# A helical minibinder against a bifunctional uridylyltransferase/uridylyl-removing enzyme

The target is the bifunctional uridylyltransferase/uridylyl-removing enzyme from Burkholderiales, and the sequence used here may represent only one domain of it. The site lies mostly on β-strands and mixes basic, hydroxyl-bearing and hydrophobic side chains. All structures and binding outcomes described here are computational estimates, and none has been measured.

Target sequence: MVKCRLATIGEGLQVTVYLKDQPDLFARICSYFDQKNFSILDAKIHTTRHGYALDTFLVTEPNFANNYRDIISLIEHELTHLLSSAEPLPEPKRGRLSRLSRTFPITPTVDLRADERGQYYLLTVSANDRNGLLYAIASVLATYRISLHTAKIMTLGERVEDVFLVDGPTLNNARSQIQLETDLLDALRV

Starting binder, 66 residues: ALREILRIISEAKKKLQKNLRKTIKLLKKTKNKDERKDILDDFFIDQLQFIYDAKDEIEEVIRRAQ

Predicted complex (target, then binder):
């Protein structure tokens, strides 16, 4: 089930996906919005105890207000079809920084820390915003078979501040953690 | 911490009840099978979102208390 509606608060569309969980689901959804040149402003990602994903995205696009009903219908149909197929994920695009971000770049950071109970890891990413950044991050996480439990994705002007609650066997190995952090930093480059 | 968790639960309960009342009202006005299915799908998604939003807020309160 894919439901797309005008957001209750703020500008944009709320896109909700509720279906049996599948490999690379988050990356597939990010790929779709990247291909459509939508900016993901917020995402909430859950897996239920019976193995269903409940993923909610707040997305926007510069001209969506002109014909949002057609855009709603298009997203519901295309994303439903994409998530029913086994098509390969495209390569992440190397988006361009805005002129302001190129003038005032921030140094990207990746921080991976176990929570106090040692059950999950908190992955914090800070970088200049660019088109396709979230999909690039999602692609790296999928490559390492990282399980997402919650994600808070925040865009603050020219900066992205993302927090992911994750786990997975890869995270139990320090060498694999270092490789993951390295690949994430590489993905954050323009 | 407990007081804030109880407040979060109370607010979620209000949202769930309001959405149920709204949905019943819409279904009483709507005869078309496809439109009724859309109303029920929206209700189902909204109820899940209210529950999981509250769950997120509670987990954050617990995390801050540690």
């Amino acid at each position: 089930m894919v439901k797309c509606r005008l957001a209750t608060i703020g500008e944009g569309l709320q896109v909700t996906v509720y279906l049996k969980d599948q490999p690379d689901l988050f990356a597939r959804i990010c790929s779709y919005f990247d291909q459509k040149n939508f900016s993901i402003l917020d995402a909430k990602i859950h897996t239920t105890r019976h193995g269903y994903a409940l993923d909610t995205f707040l997305v926007t696009e510069p001209n969506f207000a002109n014909n949002y009903r057609d855009i709603i219908s298009l997203i519901e149909h295309e994303l439903t079809h994409l998530l029913s197929s086994a098509e390969p994920l495209p390569e992440p695009k190397r988006g361009r920084l805005s002129r302001l971000s190129r003038t005032f770049p921030i140094t990207p950071t990746v921080d991976l820390r176990a929570d106090e109970r040692g059950q999950y890891y908190l992955l914090t990413v800070s970088a200049n915003d660019r088109n396709g950044l979230l999909y690039a991050i999602a692609s790296v996480l999928a490559t390492y078979r990282i399980s997402l439990h919650t994600a808070k994705i925040m865009t603050l002007g020219e900066r992205v501040e993302d927090v992911f609650l994750v786990d997975g066997p890869t995270l139990n190995n320090a060498r694999s953690q270092i490789q993951l952090e390295t690949d994430l930093l590489d993905a954050l480059r323009v | 911490a407990l007081r804030e968790i109880l407040r979060i639960i109370s607010e979620a309960k209000k949202k769930l009840q309001k959405n149920l009342r709204k949905t019943i009202k819409l279904l009483k006005k709507t005869k078309n099978k496809d439109e009724r299915k859309d109303i029920l799908d929206d209700f189902f998604i909204d109820q899940l979102q209210f529950i999981y939003d509250a769950k997120d807020e509670i987990e954050e309160v617990i995390r801050r208390a540690q």

The starting binder lays its second helix across the site. Binder Asp38 and Asp42 form salt bridges with target Lys3, binder Asp46 with target Arg5, and binder Asp53 with target Lys44. Binder Phe44, Ile45, Leu48 and Tyr52 cover a patch that includes target Met1, Thr16, Tyr18, His46 and Leu54. Each round mutates the best design so far and is compared with it.

## Helix 2 along the target's strands

In round 1, the predicted change in binding for Glu60Asp is essentially nil. Binder Glu60, late in helix 2, only grazes target Lys152, whereas the shorter aspartate forms a salt bridge with it. An exposed ion pair competes with water, which may explain why this one adds so little. The mutation is not kept.

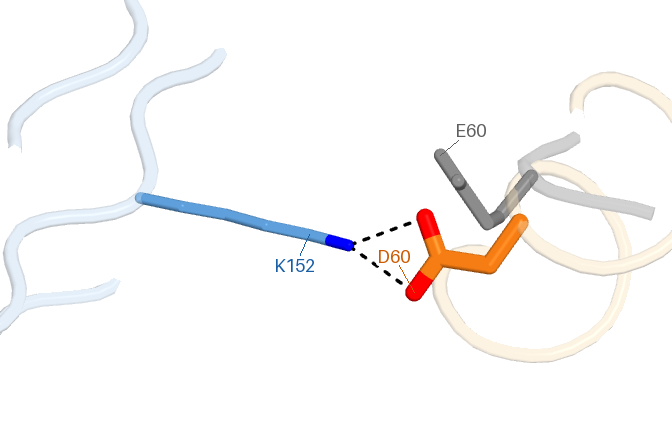
Glu60Asp beside target Lys152, with the old side chain in gray, the new one in orange and target residues in blue. Dashes in these pictures mark polar contacts in a single prediction; some don't hold up in repeat predictions, and the text doesn't count them.

If Asp42Met is applied in round 2, binding is expected to stay flat. Binder position 42 gives up its salt bridge to target Lys3 and instead rests against Lys3 and Arg5, while neighbouring binder Asp41 takes up a bridge to Lys3. The gains and the loss appear to cancel, and the starting design stays in place.

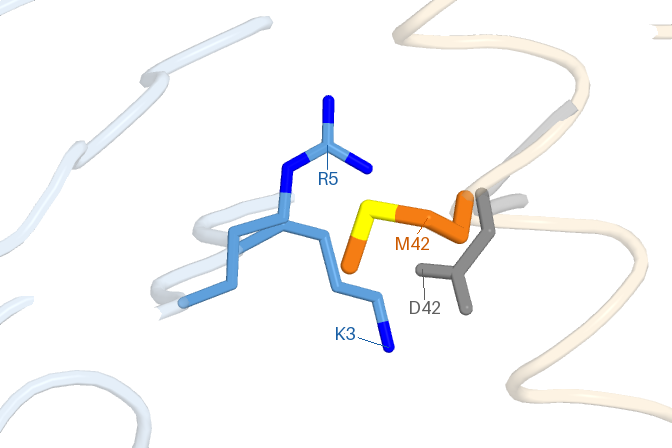
Asp42Met with target Lys3 and Arg5.

Compared with the best design so far, the round 3 binder carrying Phe44Met shows no real change in predicted affinity. Binder Phe44 lies against target Tyr18, and the flexible methionine keeps that contact while also reaching target Met1. An aromatic ring therefore seems dispensable when another hydrophobic group replaces it. Phe44 is retained.

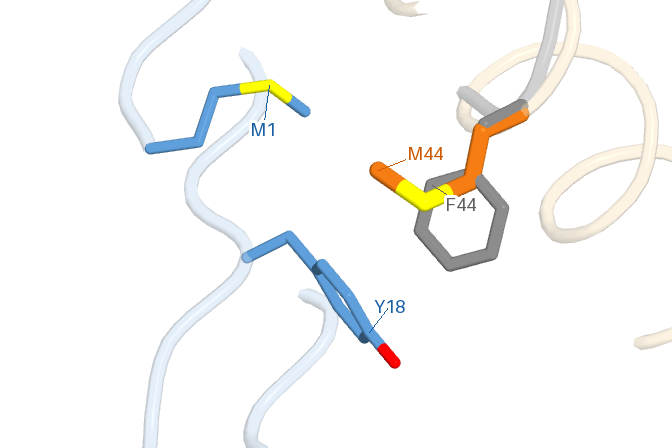
Phe44Met with target Met1 and Tyr18.

Introduced in round 4, Asp42Asn is a neutral change for modelled binding. Asparagine is similar to aspartate in size but uncharged, so the salt bridge to target Lys3 gives way to faint contact with Lys3 and Arg5. This suggests that the original bridge contributes little. The mutation is set aside.

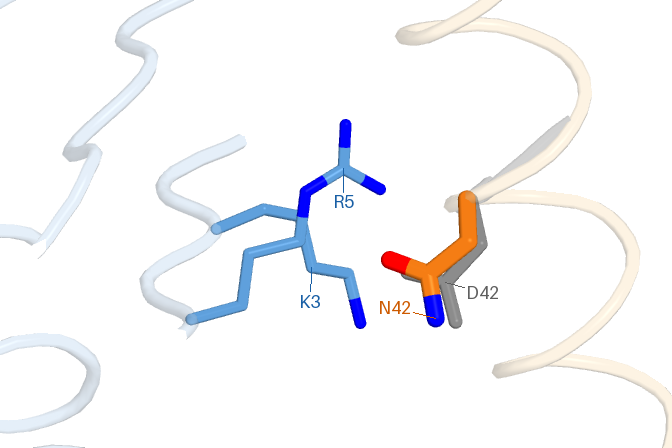
Asp42Asn with target Lys3 and Arg5.

With Asp56Glu, in round 5, the computed interface is likely about as good as before. Binder Asp56, in helix 2, sits against target His46 and hydrogen-bonds to it, while the longer glutamate hardly reaches the same residue. Weakening this contact has no evident cost, and the starting design remains the reference.

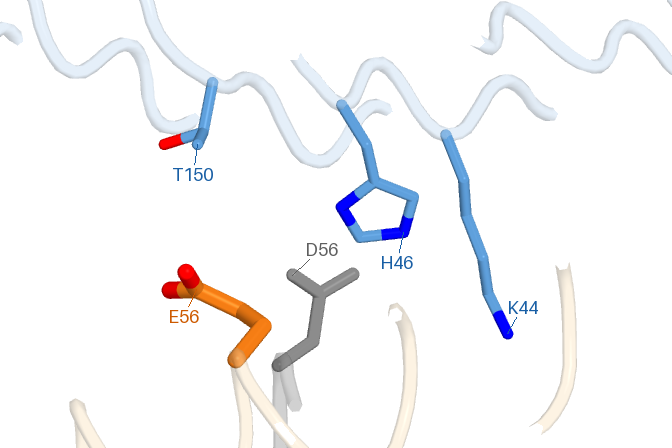
Asp56Glu with target Lys44, His46 and Thr150.

## Helix 2 near target Lys3 and Thr56

In round 6, the predicted change in binding for Asp42Trp is an increase. In place of the salt bridge to target Lys3, the indole lies across target Lys3, Cys4 and Arg5. Binder Asp41 gains a bridge to Lys3, and binder Gln49 loses its hydrogen bond to target Thr16.

Lysine and arginine have long aliphatic stems and charged tips, both of which can interact favorably with an aromatic face. The Asp41 bridge also appeared with methionine at position 42, without benefit, so the broad ring is the more plausible source of the gain. Asp42Trp is carried forward.

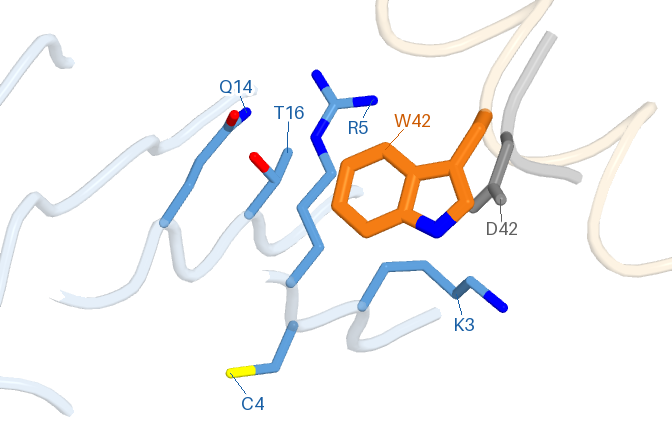
Asp42Trp with target Lys3, Cys4, Arg5, Gln14 and Thr16.

If Gln49Val is applied to this new design in round 7, binding is predicted to hold steady. Midway along helix 2, the hydrogen bond from binder Gln49 to target Thr56 is exchanged for a nonpolar contact with target Leu54. Binder Asp53 also gains a hydrogen bond to target His46. The mixed surface here seems to accept either kind of side chain, and Gln49 stays.

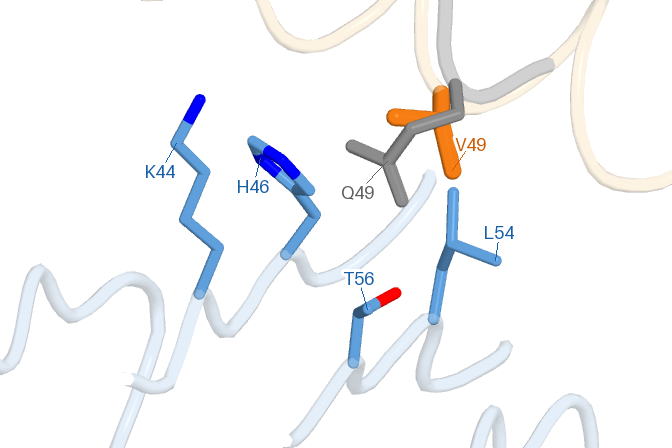
Gln49Val with target Lys44, His46, Leu54 and Thr56.

Relative to the best design so far, the round 8 binder carrying Asp38Trp shows a loss of predicted affinity. Binder Asp38 forms a salt bridge with target Lys3, but tryptophan here only brushes Lys3, Cys4 and Arg5. Trp42, one helical turn away, already covers those residues, so the second ring probably sacrifices an ion pair without finding a surface of its own. The mutation is rejected.

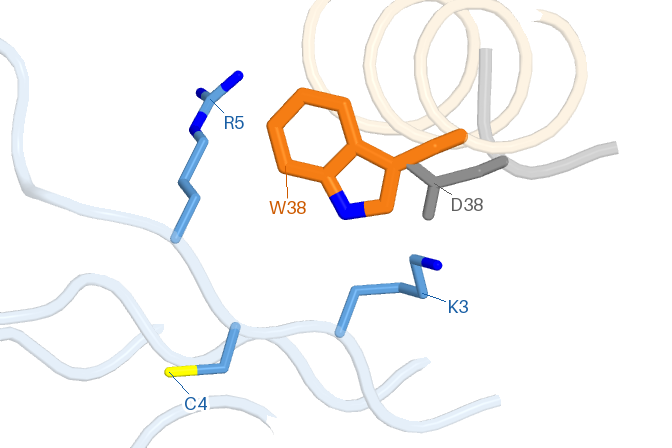
Asp38Trp with target Lys3, Cys4 and Arg5.

## The binder's C-terminus and helix 2

Introduced in round 9, Gln66Phe is predicted to be neutral for binding. Binder Gln66, the C-terminal residue, makes only glancing contact with Glu116 in a target loop, and phenylalanine finds no stable partner. A hydrophobic group presumably offers little where it cannot be buried. It is not adopted.

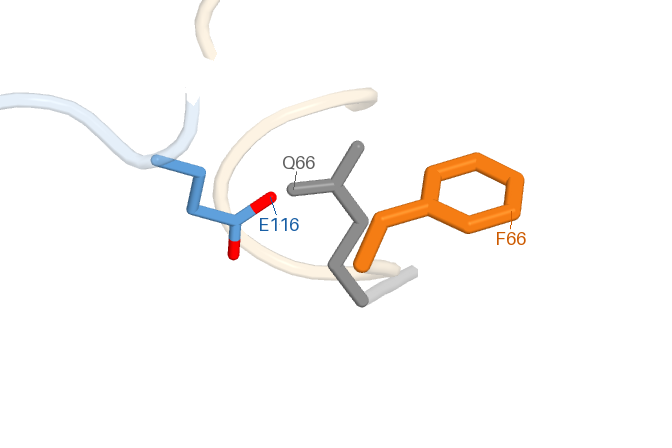
Gln66Phe near target Glu116.

With Trp42Glu, in round 10, the computed interface is likely far worse than that of the best design so far. The ring covering target Lys3, Cys4 and Arg5 is removed, and the binder can no longer be placed on the target with confidence, so no new contacts can be assigned.

Loss of the ring probably contributes, but the severity is unexplained, since aspartate, methionine and asparagine all allowed a bound pose. An acidic side chain is evidently not assured of success just because it faces basic residues. Trp42 is retained.

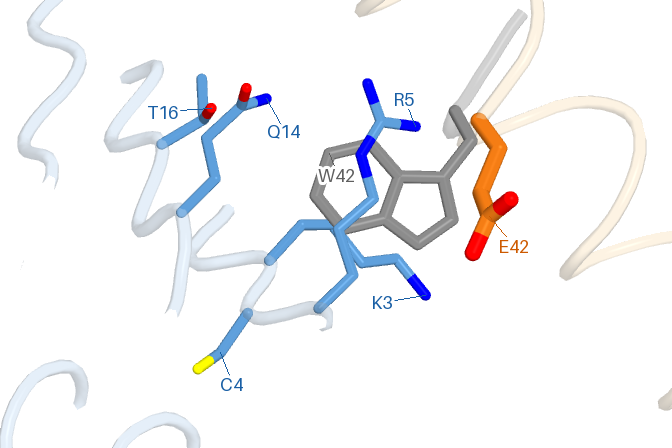
Trp42Glu with target Lys3, Cys4, Arg5, Gln14 and Thr16.

In round 11, the predicted change in binding for Gln66Asn is negligible. The shorter amide skims target Glu116 much as glutamine does. Elsewhere, binder Asp56 settles against target His46, with no apparent benefit, and the design is left as it was.

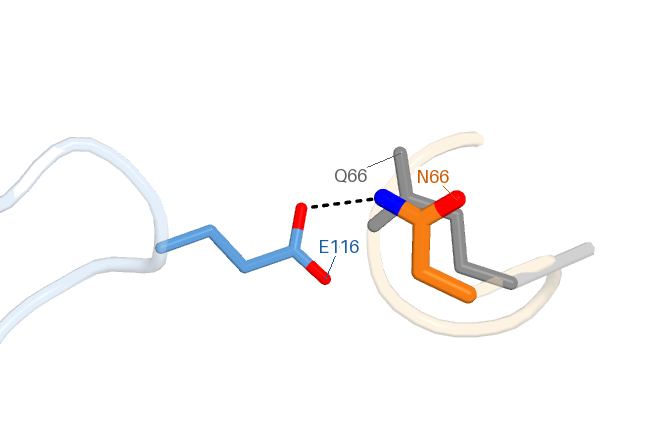
Gln66Asn near target Glu116.

If Gln66Ala is applied in round 12, binding is again expected to stay level. Alanine lacks the amide altogether yet keeps the same marginal contact with target Glu116. Together with the phenylalanine and asparagine variants, this suggests that the terminal side chain matters little. Gln66 stays.

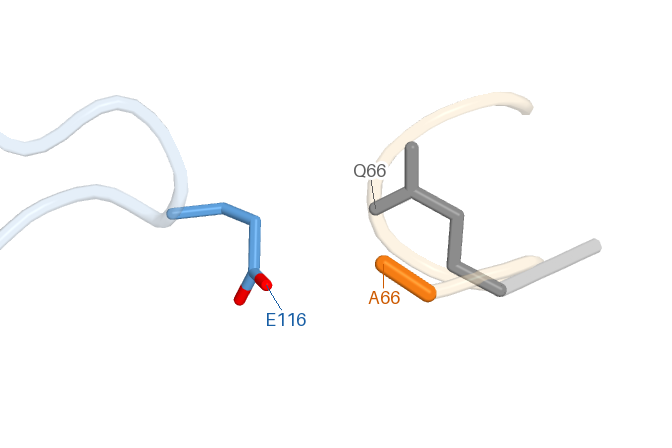
Gln66Ala near target Glu116.

Compared with the best design so far, the round 13 binder carrying Asp56Tyr shows a gain in predicted affinity. Binder position 56 gives up its hydrogen bond to target His46 and lays its ring against target Lys152. Binder Asp53 now supplies a hydrogen bond to His46.

That Asp53 bond also arose with Gln49Val, which was neutral, as were glutamate at position 56 and the salt bridge from binder position 60 to Lys152. The likeliest explanation is thus the aromatic contact with the lysine side chain. Asp56Tyr is carried forward alongside Asp42Trp.

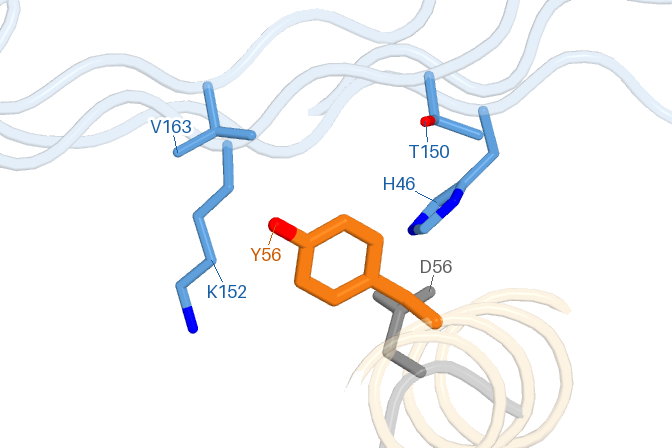
Asp56Tyr with target His46, Thr150, Lys152 and Val163.

## Helix 1

Introduced in round 14, Leu16Met makes no appreciable difference to modelled binding. Binder position 16 lies in helix 1, and neither side chain is in sustained contact with the target. A conservative hydrophobic exchange away from the site would be expected to change little, and Leu16 is kept.

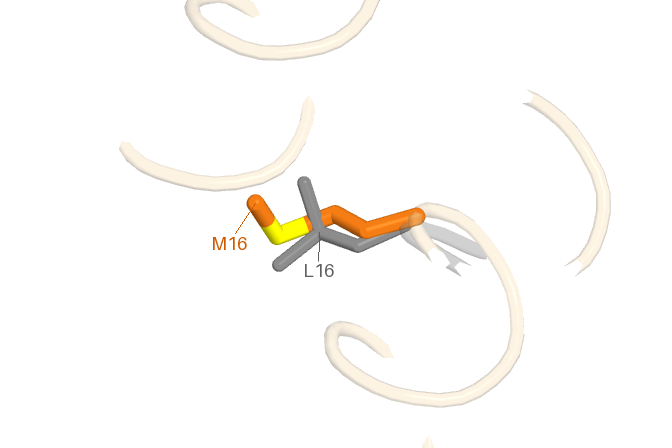
Leu16Met, with no target residue close enough to be drawn.

With Ser10Ala, in round 15, the computed interface is likely on a par with that of the best design so far. Neither serine nor alanine at this helix 1 position engages the target. Alanine generally favors helices, but any such effect does not show in predicted binding, and the mutation is not kept.

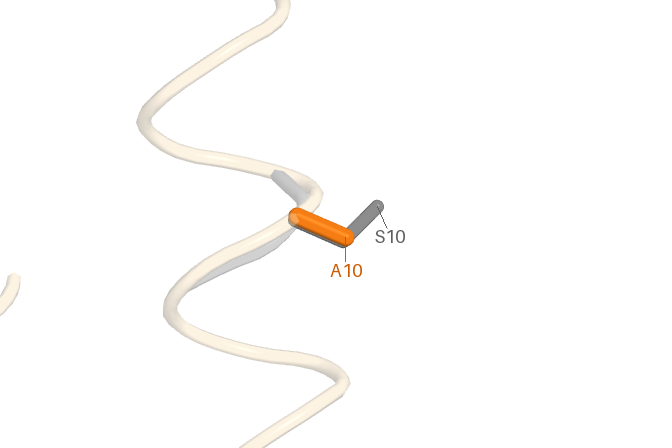
Ser10Ala, with no target residue near enough to be shown.

## The complex as a whole

The best design overall is Asp42Trp+Asp56Tyr. It is predicted to bind far better than the starting design, and its interface is modelled with confidence.

Final sequence: ALREILRIISEAKKKLQKNLRKTIKLLKKTKNKDERKDILDWFFIDQLQFIYDAKYEIEEVIRRAQ

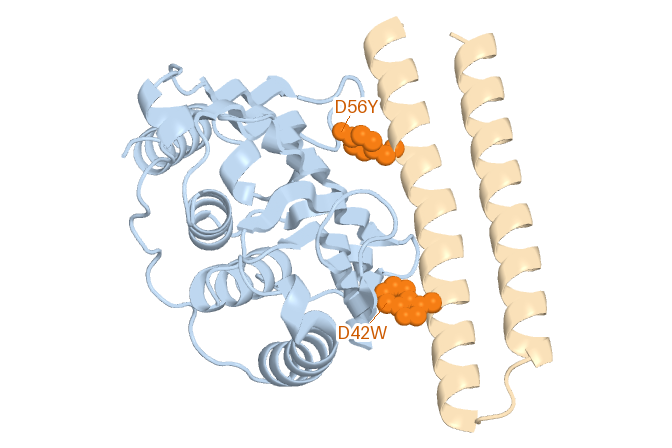
The whole final complex, with the target in pale blue, the binder in pale orange and the side chains that differ from the start as orange spheres.

## What the target wants from a binder

The predictions favor a helix lying across the target's strands, with aromatic rings set against basic side chains at separate points. Binder position 42 does best with tryptophan over target Lys3, Cys4 and Arg5, and position 56 with tyrosine against target Lys152.

Between them, binder Phe44, Ile45, Leu48 and Tyr52 provide nonpolar cover for the patch around target Met1, Tyr18 and Leu54. Position 44 also accepts methionine, and position 49 accepts glutamine or valine. Binder Asp38 and Asp41 pair with target Lys3, binder Asp46 with target Arg5, and binder Asp53 with target Lys44 and His46. Of the residues just named, those at 41, 45, 46, 48, 52 and 53 were never mutated, so their roles are inferred from the modelled contacts alone.

The predictions disfavor replacing Asp38 with a second tryptophan and, most strongly, placing glutamate at position 42. The changes tried at binder positions 10, 16, 60 and 66 offer no computed advantage. Added bulk appears to help where a ring can lie closely against the target, while an extra exposed salt bridge need not help at all.